A phenylalanine on a helix of the ABM domain-containing protein from Alphaproteobacteria lay at the heart of the site, between helical arginines and a strand that offered its backbone for hydrogen bonding. The binder was a 119-residue nanobody. All structures, and the direction of every change in binding, came from computation and were not checked by experiment.

Target sequence: MSDPLTLFARISPKPEHRAAARDAVLDILAVTRSEPGCRRFTLHDDRDGGGDLYLYEVWDDEAALAAHHAKPYTRAVFDRYRTWLSEPVEITRLRAIG

Starting nanobody: EVQLVESGGGVVQPGGSLRLSCAASGFTFSDSAMSWVRQAPGKGPEWVSSINDMGVLRLYADSVKGRFTISRDNSKNTLYLQMNSLRPEDTALYYCAKEEGFGQGIVYSSQGTLVTVSS

A model of the two together, with the target as the first chain:
Amino acid sequence: MSDPLTLFARISPKPEHRAAARDAVLDILAVTRSEPGCRRFTLHDDRDGGGDLYLYEVWDDEAALAAHHAKPYTRAVFDRYRTWLSEPVEITRLRAIG
Amino acid sequence: EVQLVESGGGVVQPGGSLRLSCAASGFTFSDSAMSWVRQAPGKGPEWVSSINDMGVLRLYADSVKGRFTISRDNSKNTLYLQMNSLRPEDTALYYCAKEEGFGQGIVYSSQGTLVTVSS
């Protein structure tokens, strides 16, 4: 039984694209959560109005995450993000210790 | 045949900056996740940073966050590492590597370019 893969993604949209960047992920929440191996996929905004978006993801393993990254709807988000973000999405890989 | 050729290394003072480049050929660069790895004298390899095929997702080792920036230009088949606020502990042979998938490990690497940070 492999350990789950936990990710924290910080999404930094350009100010003029913040709403679009948020909606692009909201639009794929249901289909992403239905993917085999998706345990958690939860989008958050900055409670203090900072403009960044934060995505917590938990996947069964690396293969499940790779399958998600290959989905046409995920690729479409990546393509739009190429011009909408002030910097690429920064991923932090996490290990549960408590 | 996969070929990766690094350049931009050199000697720099602490606090300085360097920009490394990696010219890729022999595979479809735009379909591949890429990484930078470094090896300090007498040490094992240390992963530095990764970027996905479209340049949208990136990862950094804690030791370089905020100082190094990975990027790519798929039209030029080139991977970059911008290194700012360099420290003596950043001294290493730096090489780019082709990953099997974003964050999934290296399938090919090359000779590297030497970065020396000394006062």

Residues are numbered sequentially along each chain, not by an antibody scheme. The nanobody engaged the target mainly through CDR2 and the adjoining strand, with its CDR3 residue Phe102 resting on target His69 and Ile91. Each candidate was compared with the working design, the best sequence up to that point.

Asn52Thr had a strongly negative predicted effect. Asn52, at the start of the CDR2 turn, had only grazed target Phe78, yet the variant could not be placed reliably. So light a contact did not explain the loss.

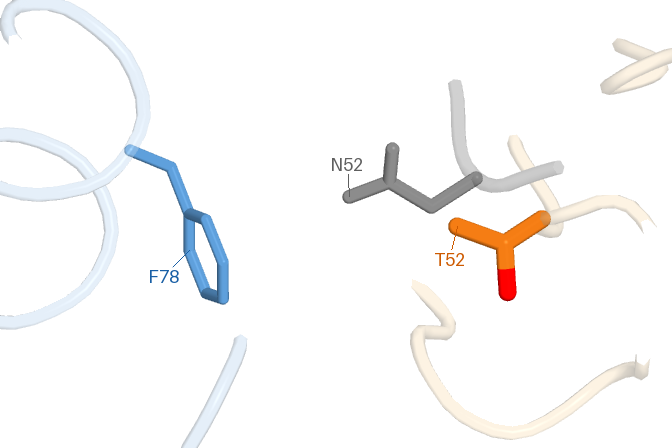
Asn52Thr beside target Phe78, with the old side chain gray, the new one orange and the target blue. Each close-up shows one of several predicted models, with close polar atoms joined by dashes; some don't hold up in repeat predictions, and the text doesn't count them.

For Met54Phe, the prediction was sharply negative. The binder's methionine had lain along the target helix against Arg75, Phe78, Asp79 and Arg82, whereas phenylalanine gave no dependable complex. A rigid ring may have followed this surface less well than a flexible chain.

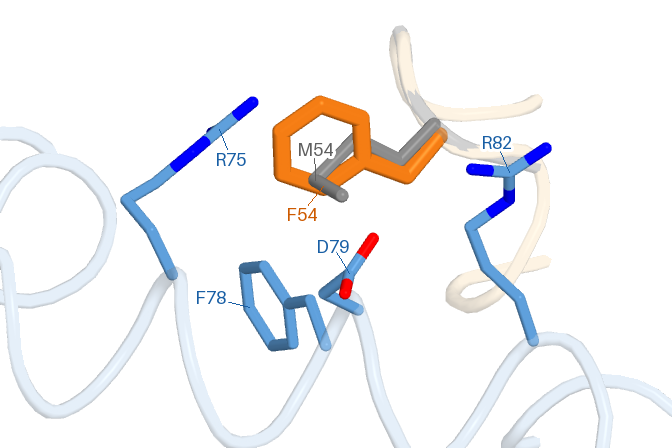
Met54Phe overlaid on the earlier pose, with target Arg75, Phe78, Asp79 and Arg82.

Met54Glu also produced a large negative predicted effect, leaving the binding mode unresolved. Although target Arg75 and Arg82 might seem to invite an acid, the methionine had also covered Phe78 and Asp79, where a partly buried carboxylate would probably be costly.

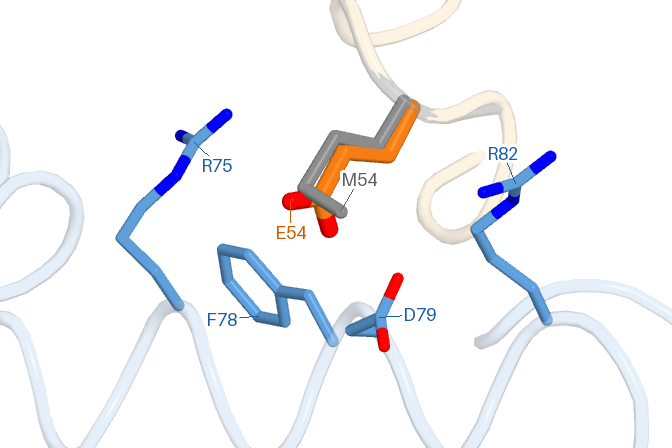
Met54Glu superimposed on the earlier pose, facing target Arg75, Phe78, Asp79 and Arg82.

With Asp53Ser, the predicted effect was heavily negative. Binder Asp53 had formed a salt bridge with target Arg75, which a neutral serine could not replace, and this plausibly explained why no credible arrangement emerged.

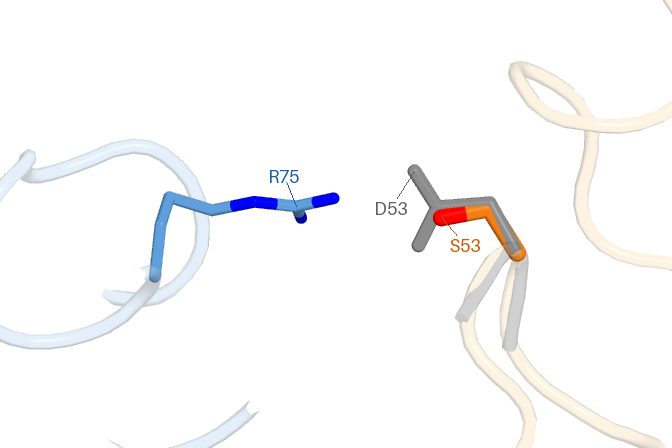
Asp53Ser laid onto the earlier pose, near target Arg75.

Arg58Lys was predicted to have a strongly negative effect. Binder Arg58 had leaned on target Pro88 while its backbone hydrogen-bonded to those of Val89 and Ile91. Lysine kept the charge but yielded no trustworthy complex, suggesting that positive charge alone was insufficient here.

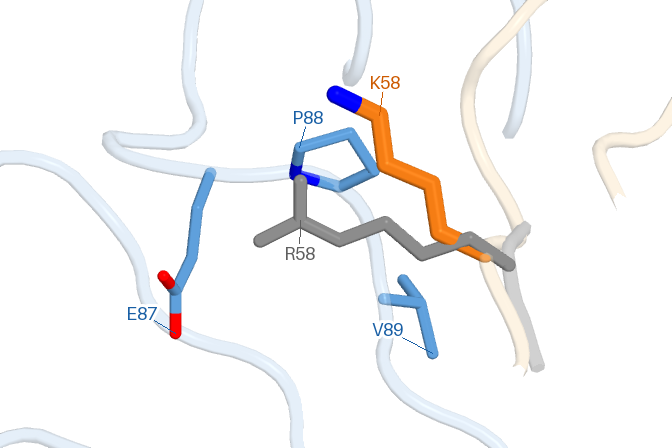
Arg58Lys overlaid on the earlier pose, with target Glu87, Pro88 and Val89.

The computed effect of Val56Ser was large and negative. The binder's valine had nestled against target Phe78, Tyr81 and Arg82 and made a main-chain hydrogen bond to Val89. With serine the placement became uncertain, probably because a small polar group could not fill this largely nonpolar niche.

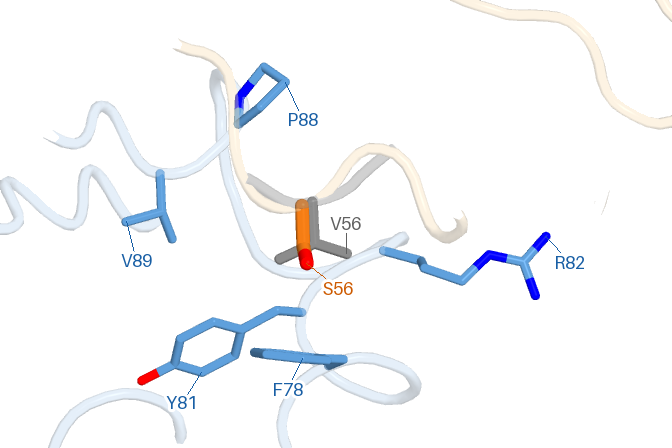
Val56Ser set on the earlier pose, among target Phe78, Tyr81, Arg82, Pro88 and Val89.

Asn52Trp gave a markedly negative prediction. The asparagine's glancing contact with target Phe78 gave way to a complex that could not be modelled with confidence. Since both a small and a large replacement fared badly, Asn52 may have served to shape the binder's own loop.

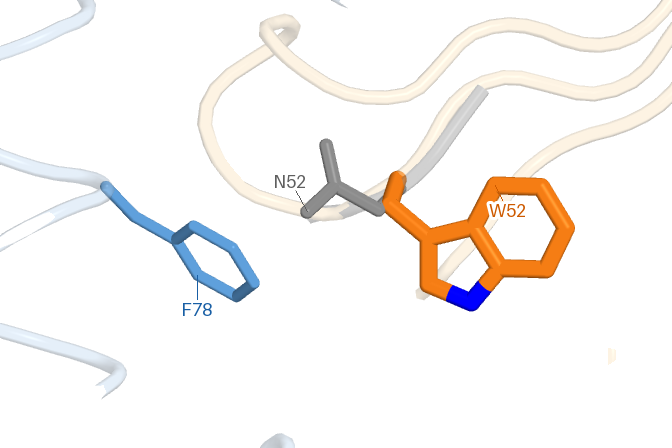
Asn52Trp superimposed on the earlier pose, beside target Phe78.

For Leu57Ile, the predicted effect was strongly negative. Binder Leu57 had reached both the helical His69 and Phe78 and the strand residue Val89 of the target, while its isomer found no reliable fit. Branching nearer the backbone presumably gave the wrong shape despite similar hydrophobicity.

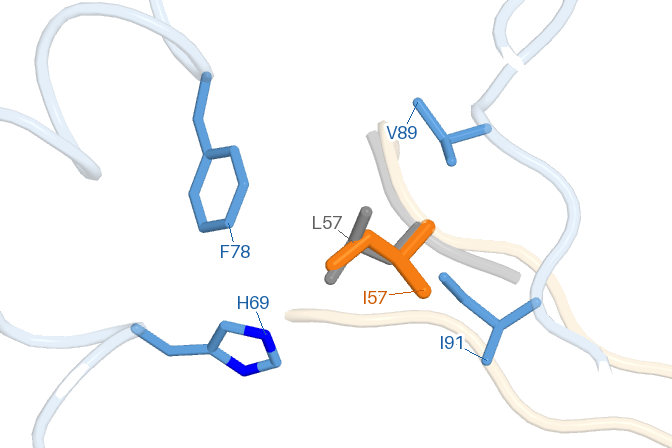
Leu57Ile laid onto the earlier pose, with target His69, Phe78, Val89 and Ile91.

Arg58Leu had a strongly positive predicted effect and was carried into the working design. Leucine preserved the contact with target Pro88 and the backbone hydrogen bonds to Val89 and Ile91, and binder Tyr60 newly met target Glu90. A compact nonpolar side chain may have suited the proline ring better than long, charged arginine or lysine, helping the paired strands settle together.

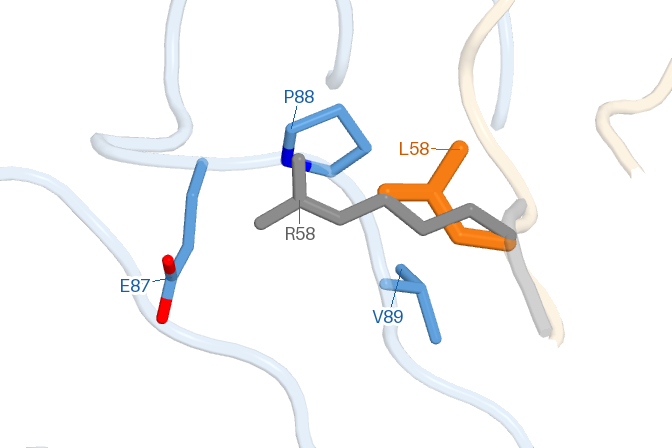
Arg58Leu alongside target Glu87, Pro88 and Val89.

Met54Tyr, made with Leu58 in place, had a negative predicted effect. Tyrosine touched target Arg75, Phe78, Asp79 and Arg82 just as methionine had, so the contacts alone did not account for the decline. As with phenylalanine, the stiffness of the ring was a possible cause.

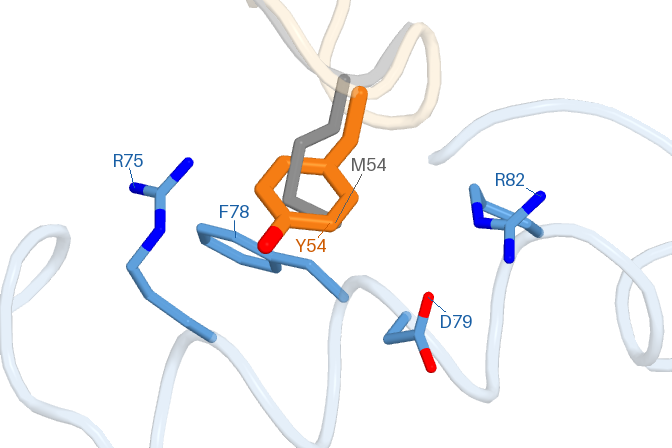
Met54Tyr against target Arg75, Phe78, Asp79 and Arg82.

With Leu57His, the prediction was steeply negative. In the working design, the leucine contacted target Ile91 as well as His69, Phe78 and Val89. Histidine left no convincing complex, consistent with a flat, polar ring being ill suited to a mostly hydrophobic recess.

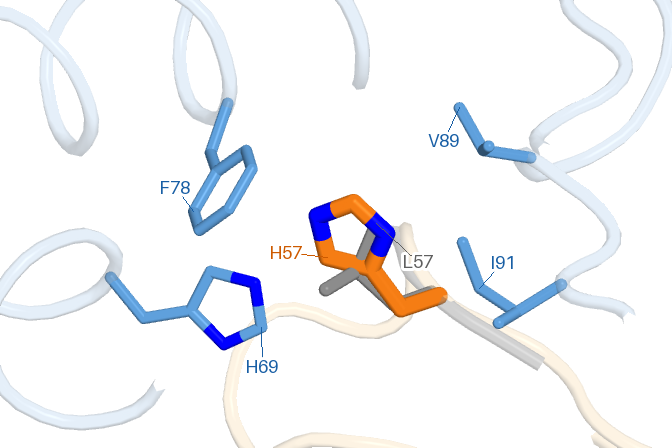
Leu57His overlaid on the earlier pose, among target His69, Phe78, Val89 and Ile91.

Leu59Tyr was essentially neutral in its predicted effect and was not retained. From the binder strand following CDR2, tyrosine lay against target Ile91 and Arg93 as leucine had, while binder Phe102 lost its contact with Ile91. The added bulk brought no evident benefit.

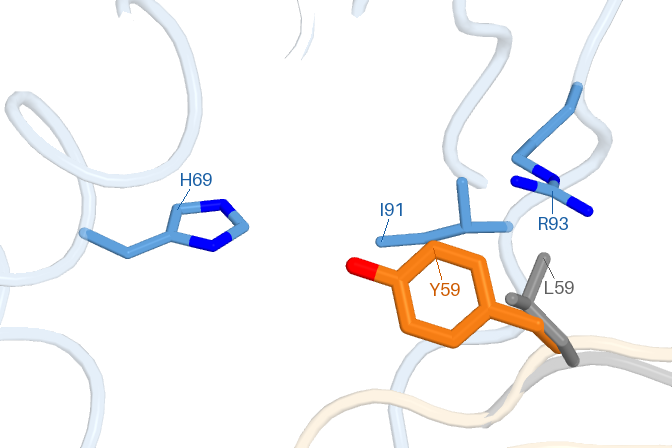
Leu59Tyr near target His69, Ile91 and Arg93.

The predicted effect of Met54Ile was negative. Isoleucine still met target Phe78 and Arg82 but no longer reached Arg75 or Asp79, suggesting that methionine's length mattered along with its hydrophobicity.

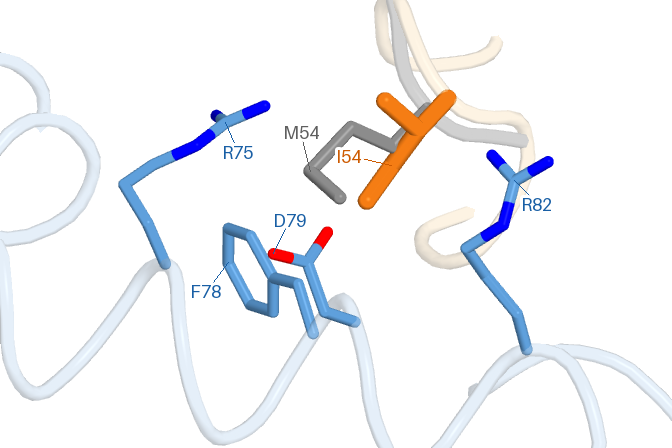
Met54Ile facing target Arg75, Phe78, Asp79 and Arg82.

Asp53Thr brought a large negative change in predicted binding. The acid that had paired with target Arg75 was gone, and no secure placement was found. The similar fates of serine and threonine implied that a hydroxyl could not stand in for the charge.

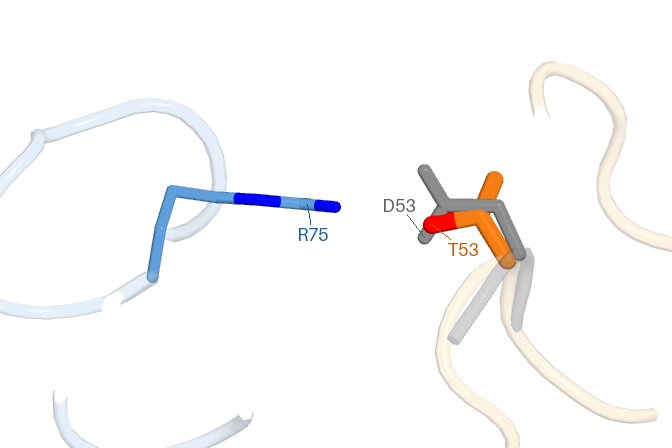
Asp53Thr set on the earlier pose, beside target Arg75.

For Gly55Tyr, the computed effect was strongly negative. The glycine in the CDR2 turn had merely brushed target Pro88, and the tyrosine variant had no well-defined position on the target. The turn may have needed glycine's backbone freedom, or simply lacked room for a ring.

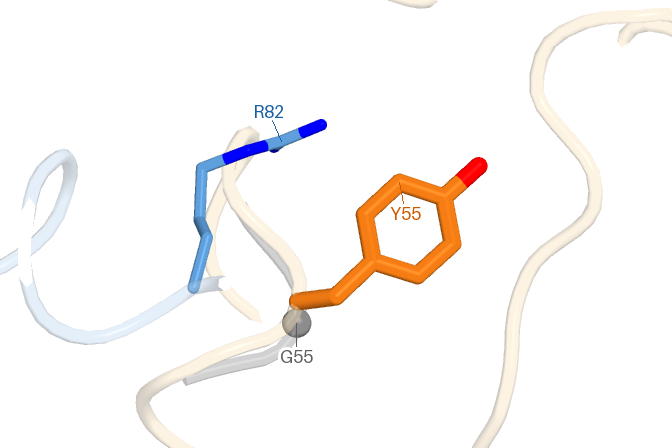
Gly55Tyr next to target Arg82.

Leu57Ile, now combined with Leu58, again had a strongly negative predicted effect. Leucine's contacts with target His69, Phe78, Val89 and Ile91 gave way to an unreliable model. The same result in both backgrounds strengthened the inference that this recess selected for shape.

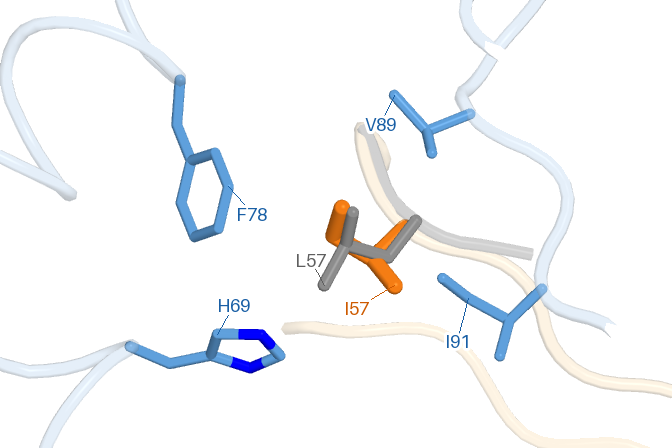
Leu57Ile with target His69, Phe78, Val89 and Ile91.

Leu59Ser had a positive predicted effect and joined the working design. Serine stayed against target Ile91 but gave up the contact with Arg93 that both leucine and tyrosine had made. A lost contact did not itself explain the gain, although a small polar residue may have been easier to accommodate beside the arginine.

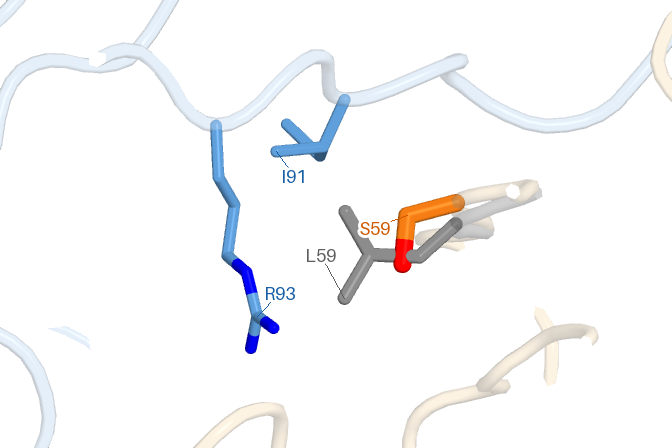
Leu59Ser beside target Ile91 and Arg93.

The best design overall was Arg58Leu + Leu59Ser, whose predicted effect relative to the starting nanobody was strongly positive.

Final nanobody: EVQLVESGGGVVQPGGSLRLSCAASGFTFSDSAMSWVRQAPGKGPEWVSSINDMGVLLSYADSVKGRFTISRDNSKNTLYLQMNSLRPEDTALYYCAKEEGFGQGIVYSSQGTLVTVSS

Its interface, modelled with moderate confidence, retained the salt bridge, the packing along the helix and the backbone pairing. In addition, binder Lys65 hydrogen-bonded to target Thr92, and binder Gln104 lay against target Glu62 and bonded to its backbone. Binder Phe102 touched target Ile91 but no longer His69. None of these peripheral binder residues was varied, so their contributions remained unknown.

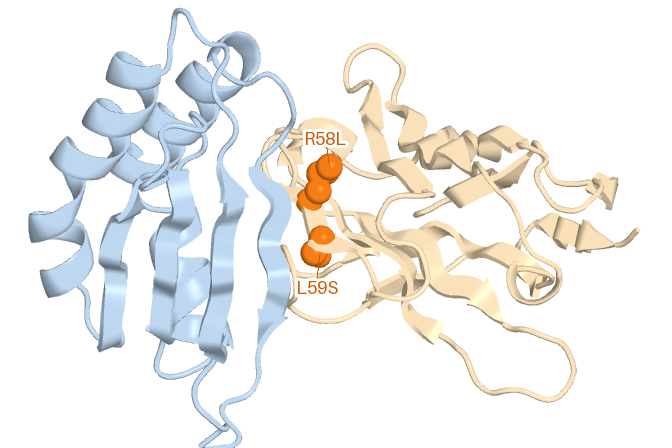
The whole final complex, with the target pale blue, the binder pale orange and the side chains of Arg58Leu + Leu59Ser as orange spheres.

Taken together, the predictions favored a binder that paired its backbone with target Val89 and Ile91 while covering the surface around Phe78 with closely fitted aliphatic side chains. On the binder, this meant an acid at position 53 facing target Arg75, a long, flexible methionine at 54, a nonpolar valine at 56 and specifically leucine at 57, with Asn52 and Gly55 preserved, probably for loop geometry. Leucine was preferred at 58, against target Pro88, and a small serine at 59. The predictions disfavored removing the charge at 53, placing rings, an acid or a branched chain at 54, introducing polarity at 56 or 57, and having a long basic side chain at 58.